User: The target is the uncharacterized protein AF_1994 from Archaeoglobus fulgidus.

Target sequence: SVTVGHTTVYYTNVPDAKAEVLAGYLQEEFGFTSDTDILLSMSGNEYEVRIPSSYSSPSEVEESFKVYFALLASRVSEEVFFGSPVKLVLVTHQNDELFAVKNQYSFEKAGRVFVYFKGVDREQAFNLANYLESLVGENYDWDVIFEQSEGVYHVVPFVGINDASELTPEMENSYQSMATELEDVLGGDVVVHLVNFEGYEVAAFEG

Starting nanobody, numbered sequentially along the chain: QGQLVESGGGLVQPGGSLRLSCADAGSTFSSYYMAWYRQAPGKERELVARITSGDSTNYADFVKGRFTISRDNAKSTLYLQMNSLKPEDTAMYYCARVRYPGSSFGYDYWGQGTRVTVSA

Folding the sequences together gives this model.
């Protein structure tokens, strides 16, 4: 096993160095203050990471946490395992499975702006991350999905409102300006889709 | 930048009032909720109140009606107006940026806290 802070990783079929990087990554991500045992294994070419929680049953896990956990799988894949397939499994303290996710995206970042991308160039994802970080600064958390479909770039930032009724004129103006500016940054047609933390779209803005 | 700084705590008699402030470098593109949490000695940290970027509010049952959360985007400041304080409100109060609200499991960014003591 390997320990960083309160995070101990028990591992099989995985190099010591990767287990240590995982321990450090999860310690920083979750900030565990109590000793926490992570199980890491590899079967075929997929890493499985079992993360304990205080949840007692699947019905206790909020949709917003499931969305977060799914995005975390992509970050762990890229940041710890160099893009290898990753399955994250949320478990009880008795190691009973609550739910599992696999990485779905590649990942780029600038500061704490996290861009999860598919079907676009990594350079474009990097340009998007830097542009967004220039707007909000290095210490503001922002998860953004970035895809291309039928010649249109779809930029999907997660936002801290529950539904369209919370959208202010200031937010509308700001996101419309962003959609317009992103056409220059990305070199094509852009739609910005605002989604809430359960993954539902609350507004869209065409560049 | 990125540092949340709480202020406004102190010693107050039961039934009194305090206004807590939290300085943050806010943004119109904000991707998170702002919240106040508290932690009494020997107890787990608990949500007091939460506010969205669109000023929708949510309060813990134990404080509803007595406390008001608000924000001033021009000053990048979060507030908690606390009225009708009770001894059980004694705690360290923390400002937070809360990205994925729900269970206690997920990541948040915290200030250092300001102490509120309510005693006769």
């Amino acid at each position: 096993s390997v320990t960083v802070g309160h995070t101990t990783v028990y591992y099989t079929n995985v190099p010591d160095a990767k287990a240590e990087v995982l321990a450090g990554y999860l310690q920083e991500e979750f900030g565990f203050t109590s000793d926490t045992d992570i199980l890491l294994s590899m079967s075929g070419n997929e890493y499985e990471v079992r993360i304990p929680s205080s949840y007692s049953s699947p019905s206790e896990v909020e949709e917003s946490f499931k969305v977060y956990f799914a995005l975390l799988a992509s970050r762990v894949s890229e940041e710890v395992f160099f893009g290898s397939p990753v399955k994250l499994v949320l478990v009880t303290h008795q190691n009973d499975e609550l739910f599992a996710v696999k990485n779905q995206y590649s990942f780029e970042k600038a500061g704490r702006v996290f861009v999860y991308f598919k079907g676009v160039d990594r350079e474009q994802a990097f340009n998007l991350a830097n542009y967004l970080e220039s707007l909000v600064g290095e210490n503001y958390d922002w998860d953004v999905i970035f895809e291309q479909s039928e010649g249109v770039y779809h930029v999907v930032p997660f936002v801290g409102i529950n539904d369209a009724s919370e959208l202010t004129p200031e937010m509308e103006n700001s996101y419309q300006s962003m959609a317009t500016e992103l056409e220059d940054v990305l070199g094509g047609d852009v739609v910005v889709h605002l989604v809430n933390f359960e993954g539902y779209e609350v507004a869209a803005f065409e560049g | 930048q990125g540092q949340l700084v709480e202020s406004g705590g102190g010693l107050v008699q039961p039934g009194g009032s305090l206004r807590l402030s939290c300085a943050d470098a806010g943004s119109t593109f904000s991707s998170y909720y702002m919240a106040w949490y508290r932690q009494a000695p020997g107890k787990e940290r608990e949500l007091v109140a939460r506010i969205t970027s669109g000023d929708s509010t949510n309060y813990a049952d134990f404080v509803k009606g007595r406390f008001t959360i608000s924000r001033d985007n021009a000053k990048s400041t979060l507030y908690l107006q606390m009225n009708s304080l009770k001894p059980e409100d004694t705690a360290m109060y923390y400002c937070a940026r809360v990205r994925y609200p729900g269970s206690s499991f997920g990541y948040d960014y915290w200030g250092q806290g300001t102490r509120v003591t309510v005693s006769a």

Model: All structures and binding effects here are predictions, not measurements, and may be mistaken.

User: What do Y33W and P101S do to the nanobody?

Model: The variant ranks just as poorly as the start, which remains the reference. Neither docks reliably, so the larger CDR1 ring and more flexible CDR3 offer no contacts to compare.

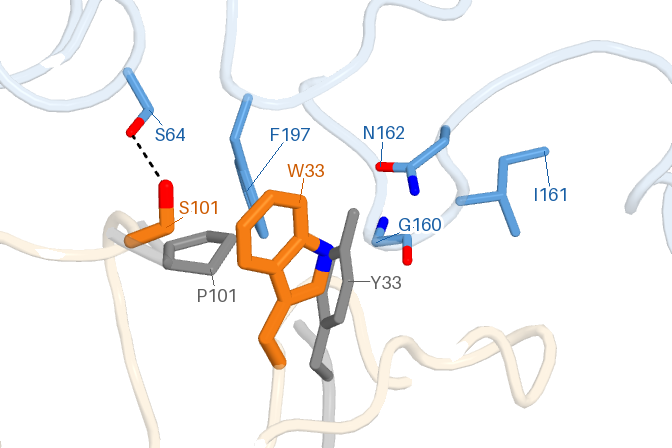
Y33W and P101S near target S64, G160 and F197, with old side chains gray, new ones orange and target residues blue. Here and below, any dashes link polar atoms that lie close in one sampled model; only those that persist from model to model count as bonds in the text.

User: What about T28P, P101R and S104T?

Model: Predicted binding is far stronger, and this becomes the reference. A defined pose appears: P28 in CDR1 rests against target E170 and S174, while R101 in CDR3 forms a salt bridge with target E198 and a backbone hydrogen bond to target S64. T104 makes no lasting contact. No single change can be credited.

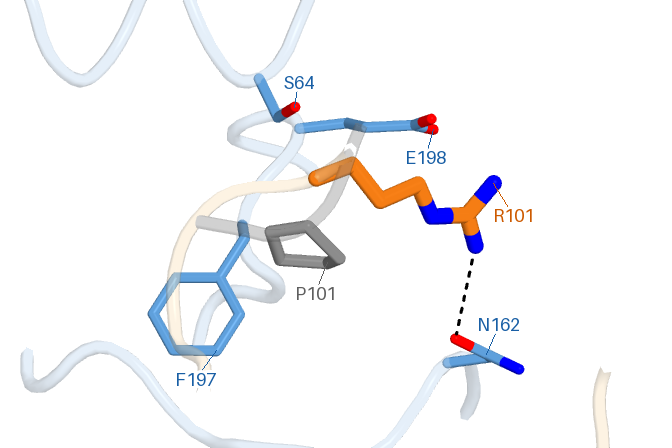
P101R with target S64, F197 and E198.

User: And S56R, R101A and Y107T?

Model: They are expected to hurt badly, leaving no reliable pose. In the reference, S56 in CDR2 hydrogen-bonds to target E166, and Y107 in CDR3 lies against target E29 and Y68. Arginine may crowd the first site, and A101 cannot keep the salt bridge.

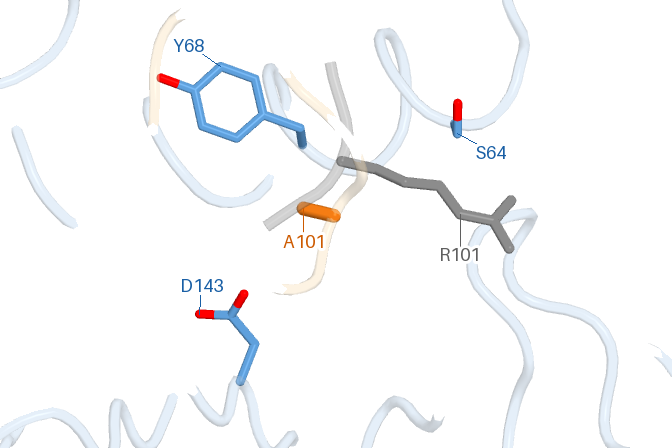
R101A near target S64, Y68 and D143, with the old binder overlaid on the new pose.

User: How do S27Y, Y33S and Y107K fare?

Model: The variant ranks far lower and cannot be placed with confidence. It replaces S27, which hydrogen-bonds to target Y140, and removes the rings of Y107 and Y33, the latter covering target G160, I161 and F197. Lost aromatic packing is a plausible cause.

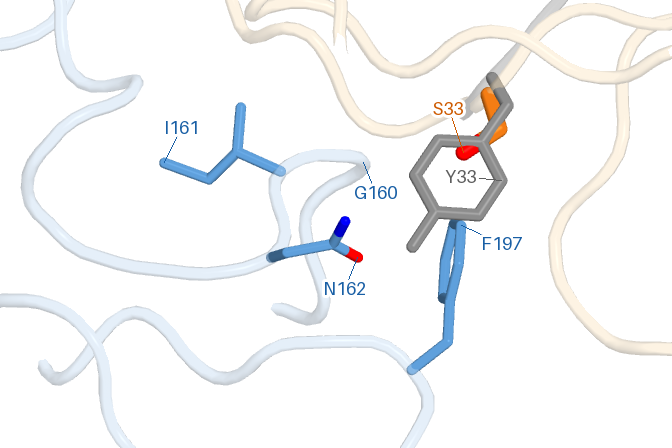
Y33S with target G160, I161, N162 and F197.

User: What happens with P28T, R101S and T104K?

Model: Predicted binding is probably weaker. T28 keeps target E170 but loses S174, and S101 trades the salt bridge for contacts with target E62 and S64. K104 reaches target S54 and Y55. These mixed gains and losses give no clear explanation.

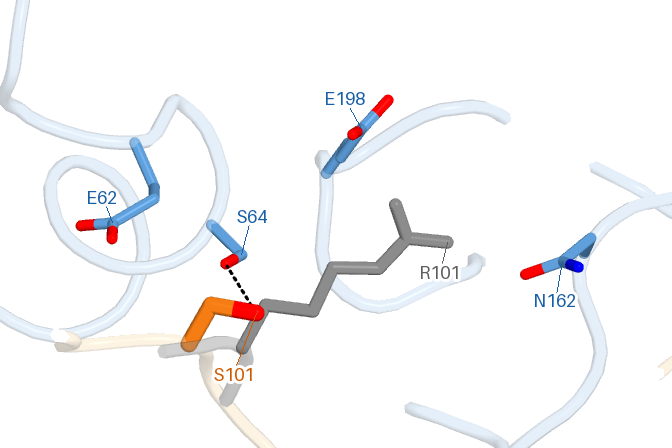
R101S with target E62, S64 and E198.

User: And S27L with F29M?

Model: These CDR1 changes are predicted to weaken binding greatly, and docking becomes uncertain. F29 nests among target L135, V136, W142, Y175 and M178, a hydrophobic pocket that flexible methionine may fill less well. Leucine also lacks the hydroxyl that S27 offers target Y140.

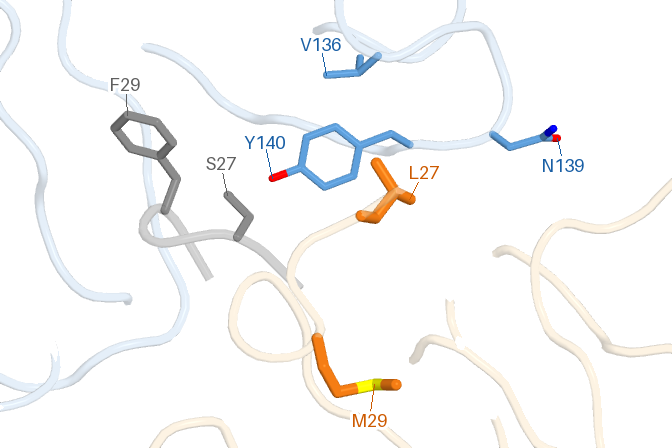
F29M and S27L near target V136, N139 and Y140, with the old binder overlaid on the new pose.

User: What about P28T, R101S and T104R?

Model: This variant ranks slightly higher and becomes the reference. T28 hydrogen-bonds to target S174, S101 only grazes the surface, and R104 hydrogen-bonds to target S54 while leaning on Y55. Binder Y100 gains packing against target V67, L71 and F158. Only position 104 differs from the T104K variant, so arginine seems preferable to lysine, perhaps because its flat guanidinium suits the tyrosine ring.

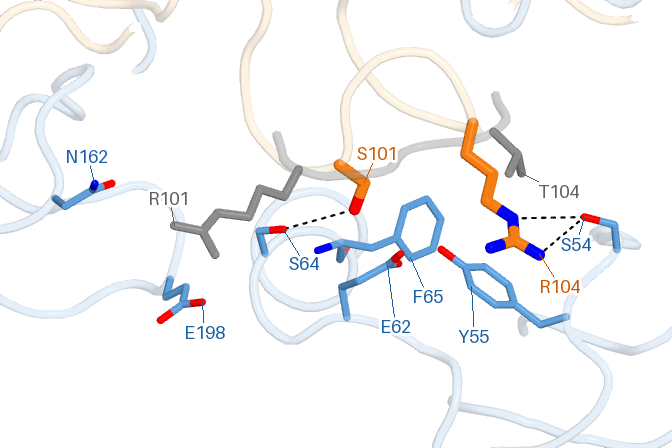
R101S and T104R with target S54, Y55, E62 and S64.

User: How about R104S and Y107T?

Model: They are predicted to impair binding. Serine appears too short to hold target S54 and Y55, while position 107 makes only glancing contact either way. Binder Y100 also loses target V67 and L71.

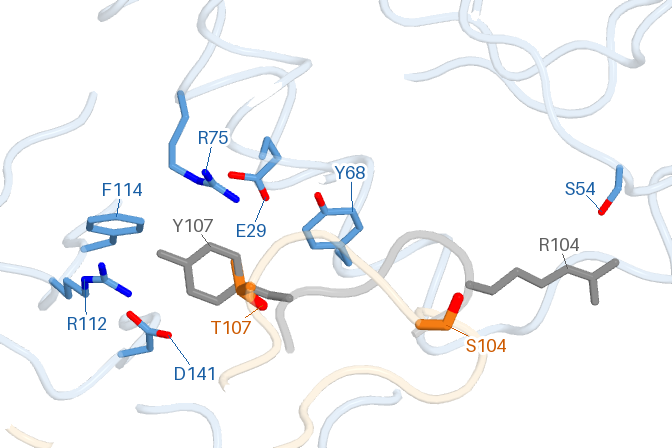
R104S and Y107T with target E29, S54 and Y68.

User: And R104S with F105L?

Model: Predicted binding is much weaker. F105 in CDR3 sits among target F30, F32, S53 and F65, whereas leucine reaches only F65. S104 merely brushes the target. The larger drop than in the previous variant suggests that this aromatic cluster favors a ring.

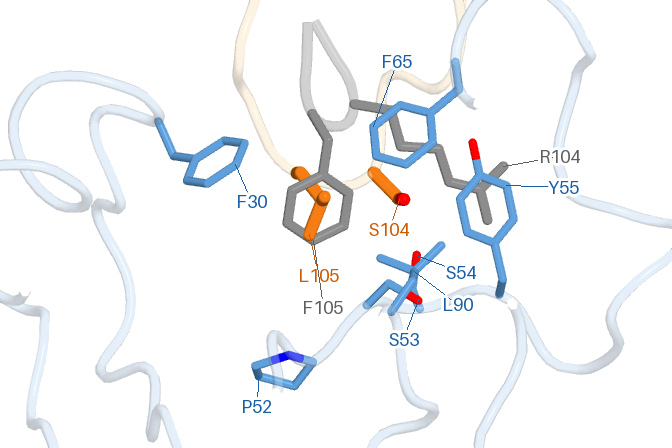
F105L and R104S with target F30, S54, Y55 and F65.

User: What of S30A with R104S?

Model: The pair is expected to hurt. A30 in CDR1 preserves serine's backbone bonds to target Y140 and G160 and its packing against M171. That points toward the loosened hold of position 104 on target S54 and Y55, although R104S is not isolated.

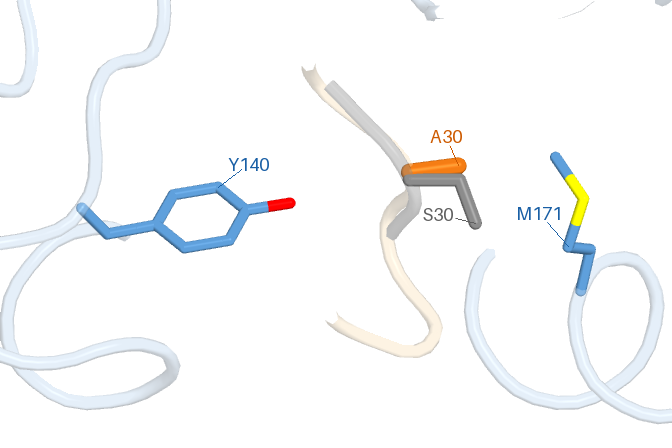
S30A with target Y140 and M171.

User: What do S30Y, S31D and Y107T do?

Model: The variant ranks much lower, with no dependable pose. S31 in CDR1 fits against target Y140 and W142, hydrogen-bonding to Y140 and the backbone of D141. Aspartate would put negative charge beside that acidic residue, and tyrosine at binder position 30 may be too bulky.

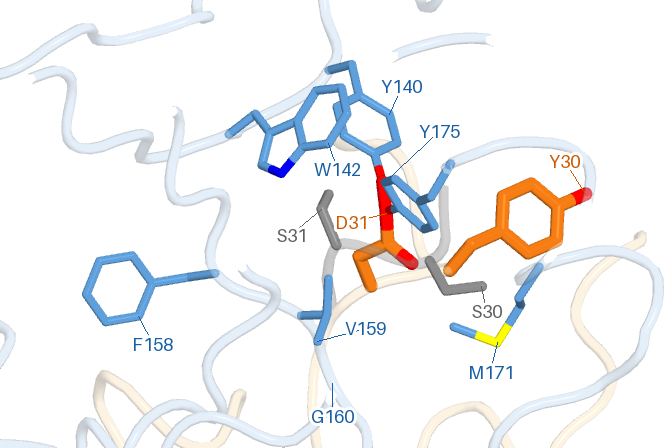
S31D and S30Y with target Y140, W142, G160 and M171.

User: How do S101P, G102S and S103N fare?

Model: They are predicted to weaken binding. This loosely engaged CDR3 stretch gains hydrogen bonds to target S64, Y55 and E62, but CDR1 loses contacts with target S174, M178 and M171. One loop's gain may come at the other's expense.

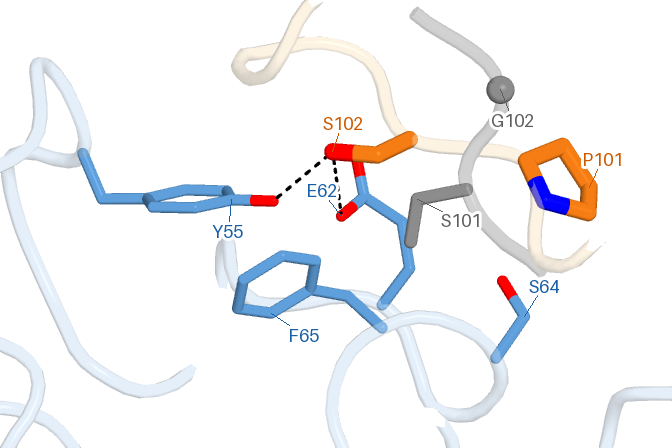
S101P and G102S with target Y55, E62, S64 and F65.

User: And T28P, G102S and Y107T?

Model: They are expected to help, and the variant becomes the reference. P28 exchanges a hydrogen bond for packing against target E170 and S174. Unlike glycine, S102 bonds to target Y55 and touches F65, and T107 settles against target Y68. Binder S103 also gains hydrogen bonds to target E62. The benefit may be shared among the changes.

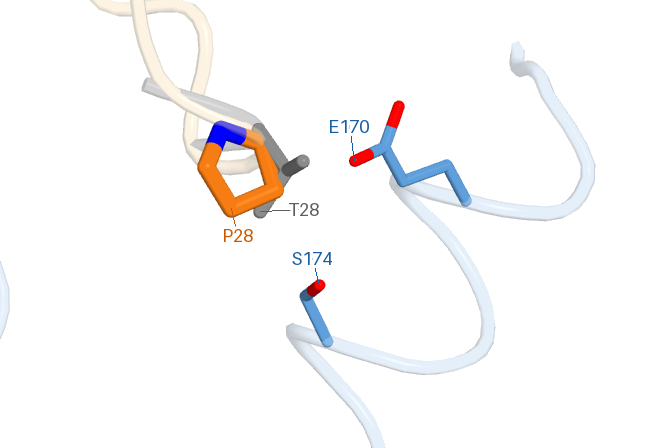
T28P with target E170 and S174.

User: What about S31L, Y33H and R104V?

Model: Predicted binding is far weaker, and no trustworthy pose remains. Leucine lacks the hydroxyl of S31, histidine offers less surface than Y33 to target I161 and F197, and valine cannot form the salt bridge R104 now makes with target E60. Any of these could matter.

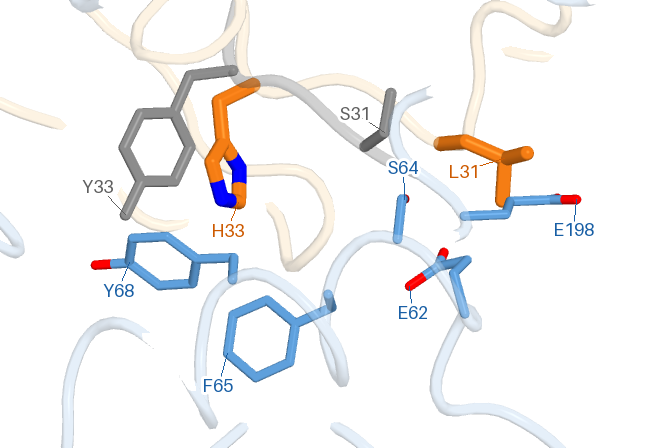
S31L and Y33H near target E62, F65 and Y68, with the old binder overlaid on the new pose.

User: How about P28T, S102G and T107M?

Model: The variant ranks lower. T28 regains its bond to target S174 and M107 still meets target Y68, but G102 gives up target Y55 and F65. Binder Y100 and S103 lose contacts too, suggesting a less settled CDR3.

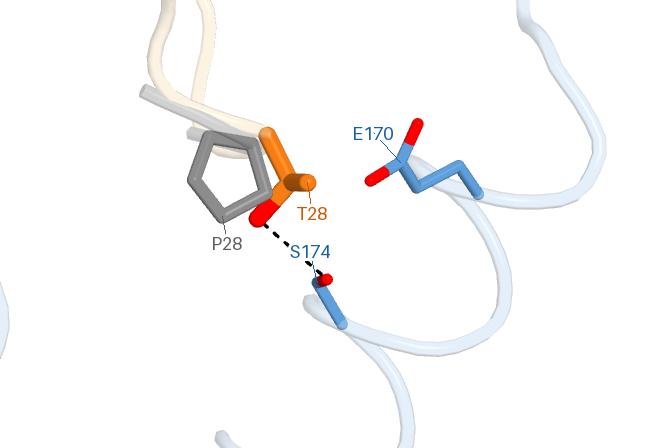
P28T with target E170 and S174.

User: And P28T and S102G with S103L?

Model: They are predicted to impair binding severely, leaving the placement uncertain. Beyond the reversions shared with the previous variant, leucine removes the hydroxyl that bonds to target E62, and a nonpolar group probably suits that carboxylate poorly.

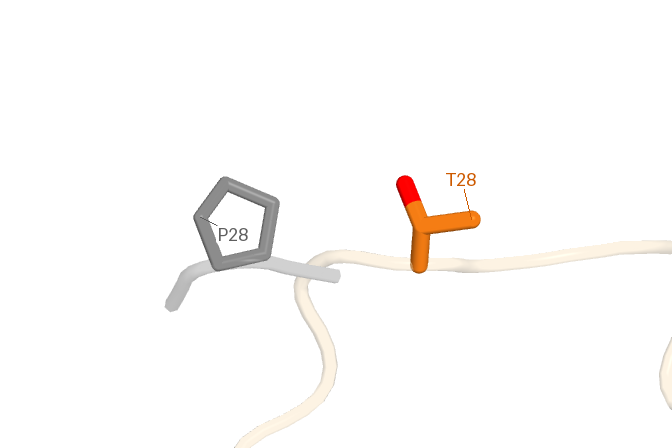
P28T with the old binder overlaid on the new pose and no target residue close enough to draw.

User: What if P28T and S102G come with S31N?

Model: This variant also ranks far lower and has no reliable fit. Asparagine can hydrogen-bond, but may be too large for serine's place beside target Y140 and W142. The reversions could contribute as well.

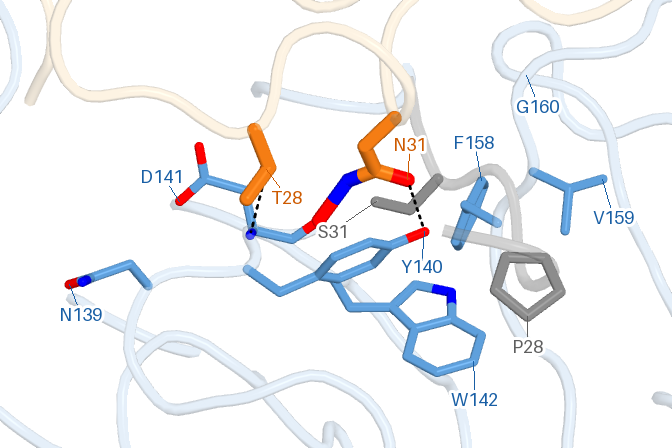
S31N and P28T with target Y140, D141 and W142.

User: What do S27D, S101P and G106T do?

Model: They are predicted to strengthen binding, making this the reference. D27 hydrogen-bonds to target Y140, where serine only packs. P101 keeps the backbone bond to target S64 and adds packing against F197, while T106, replacing an unengaged glycine, skims target F30. Binder P28 shifts from target E170 and S174 to Y140. P101 also occurs in lower-ranked designs, so its value probably depends on context.

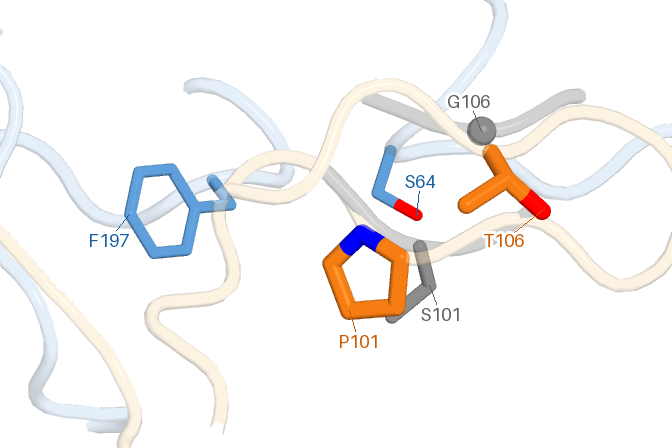
S101P and G106T with target S64 and F197.

User: Which design ranks highest overall?

Model: That variant, which ranks far above the start and has a confidently modelled interface. It carries S27D, T28P, G102S, S104R, G106T and Y107T.

Final sequence: QGQLVESGGGLVQPGGSLRLSCADAGDPFSSYYMAWYRQAPGKERELVARITSGDSTNYADFVKGRFTISRDNAKSTLYLQMNSLKPEDTAMYYCARVRYPSSRFTTDYWGQGTRVTVSA

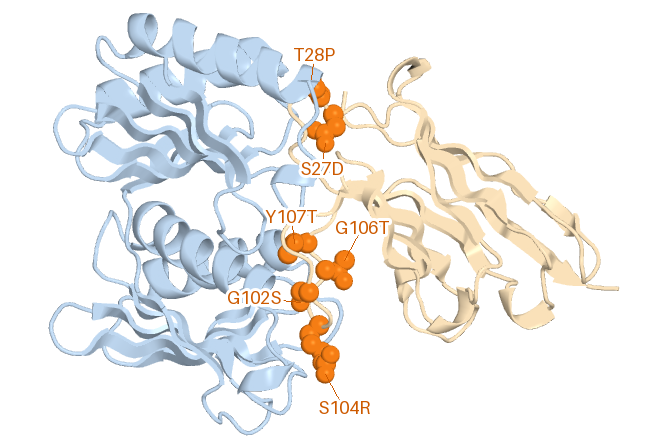
The final complex, with the target pale blue, the binder pale orange and side chains that differ from the start as orange spheres.

User: What does this target want from a binder?

Model: The predictions favor an interface carried by CDR1 and CDR3, though grouped changes make most individual preferences tentative. In CDR1, they favor aromatic F29 in the pocket around target W142 and Y175, small residues at 30 and 31, with a hydroxyl at 31 for target Y140, and Y33 against target F197. In CDR2, small polar T52 and S56 meet target E166.

In CDR3, they favor rings at 100 and 105 for the hydrophobic patches around target L71 and F65, serines at 102 and 103 for target Y55 and E62, and arginine at 104 for target S54, Y55 and E60. They argue against enlarging binder positions 30 and 31, removing the rings at 29, 33 and 105, making 103 nonpolar, shortening 104, or adding CDR3 contacts at the cost of CDR1.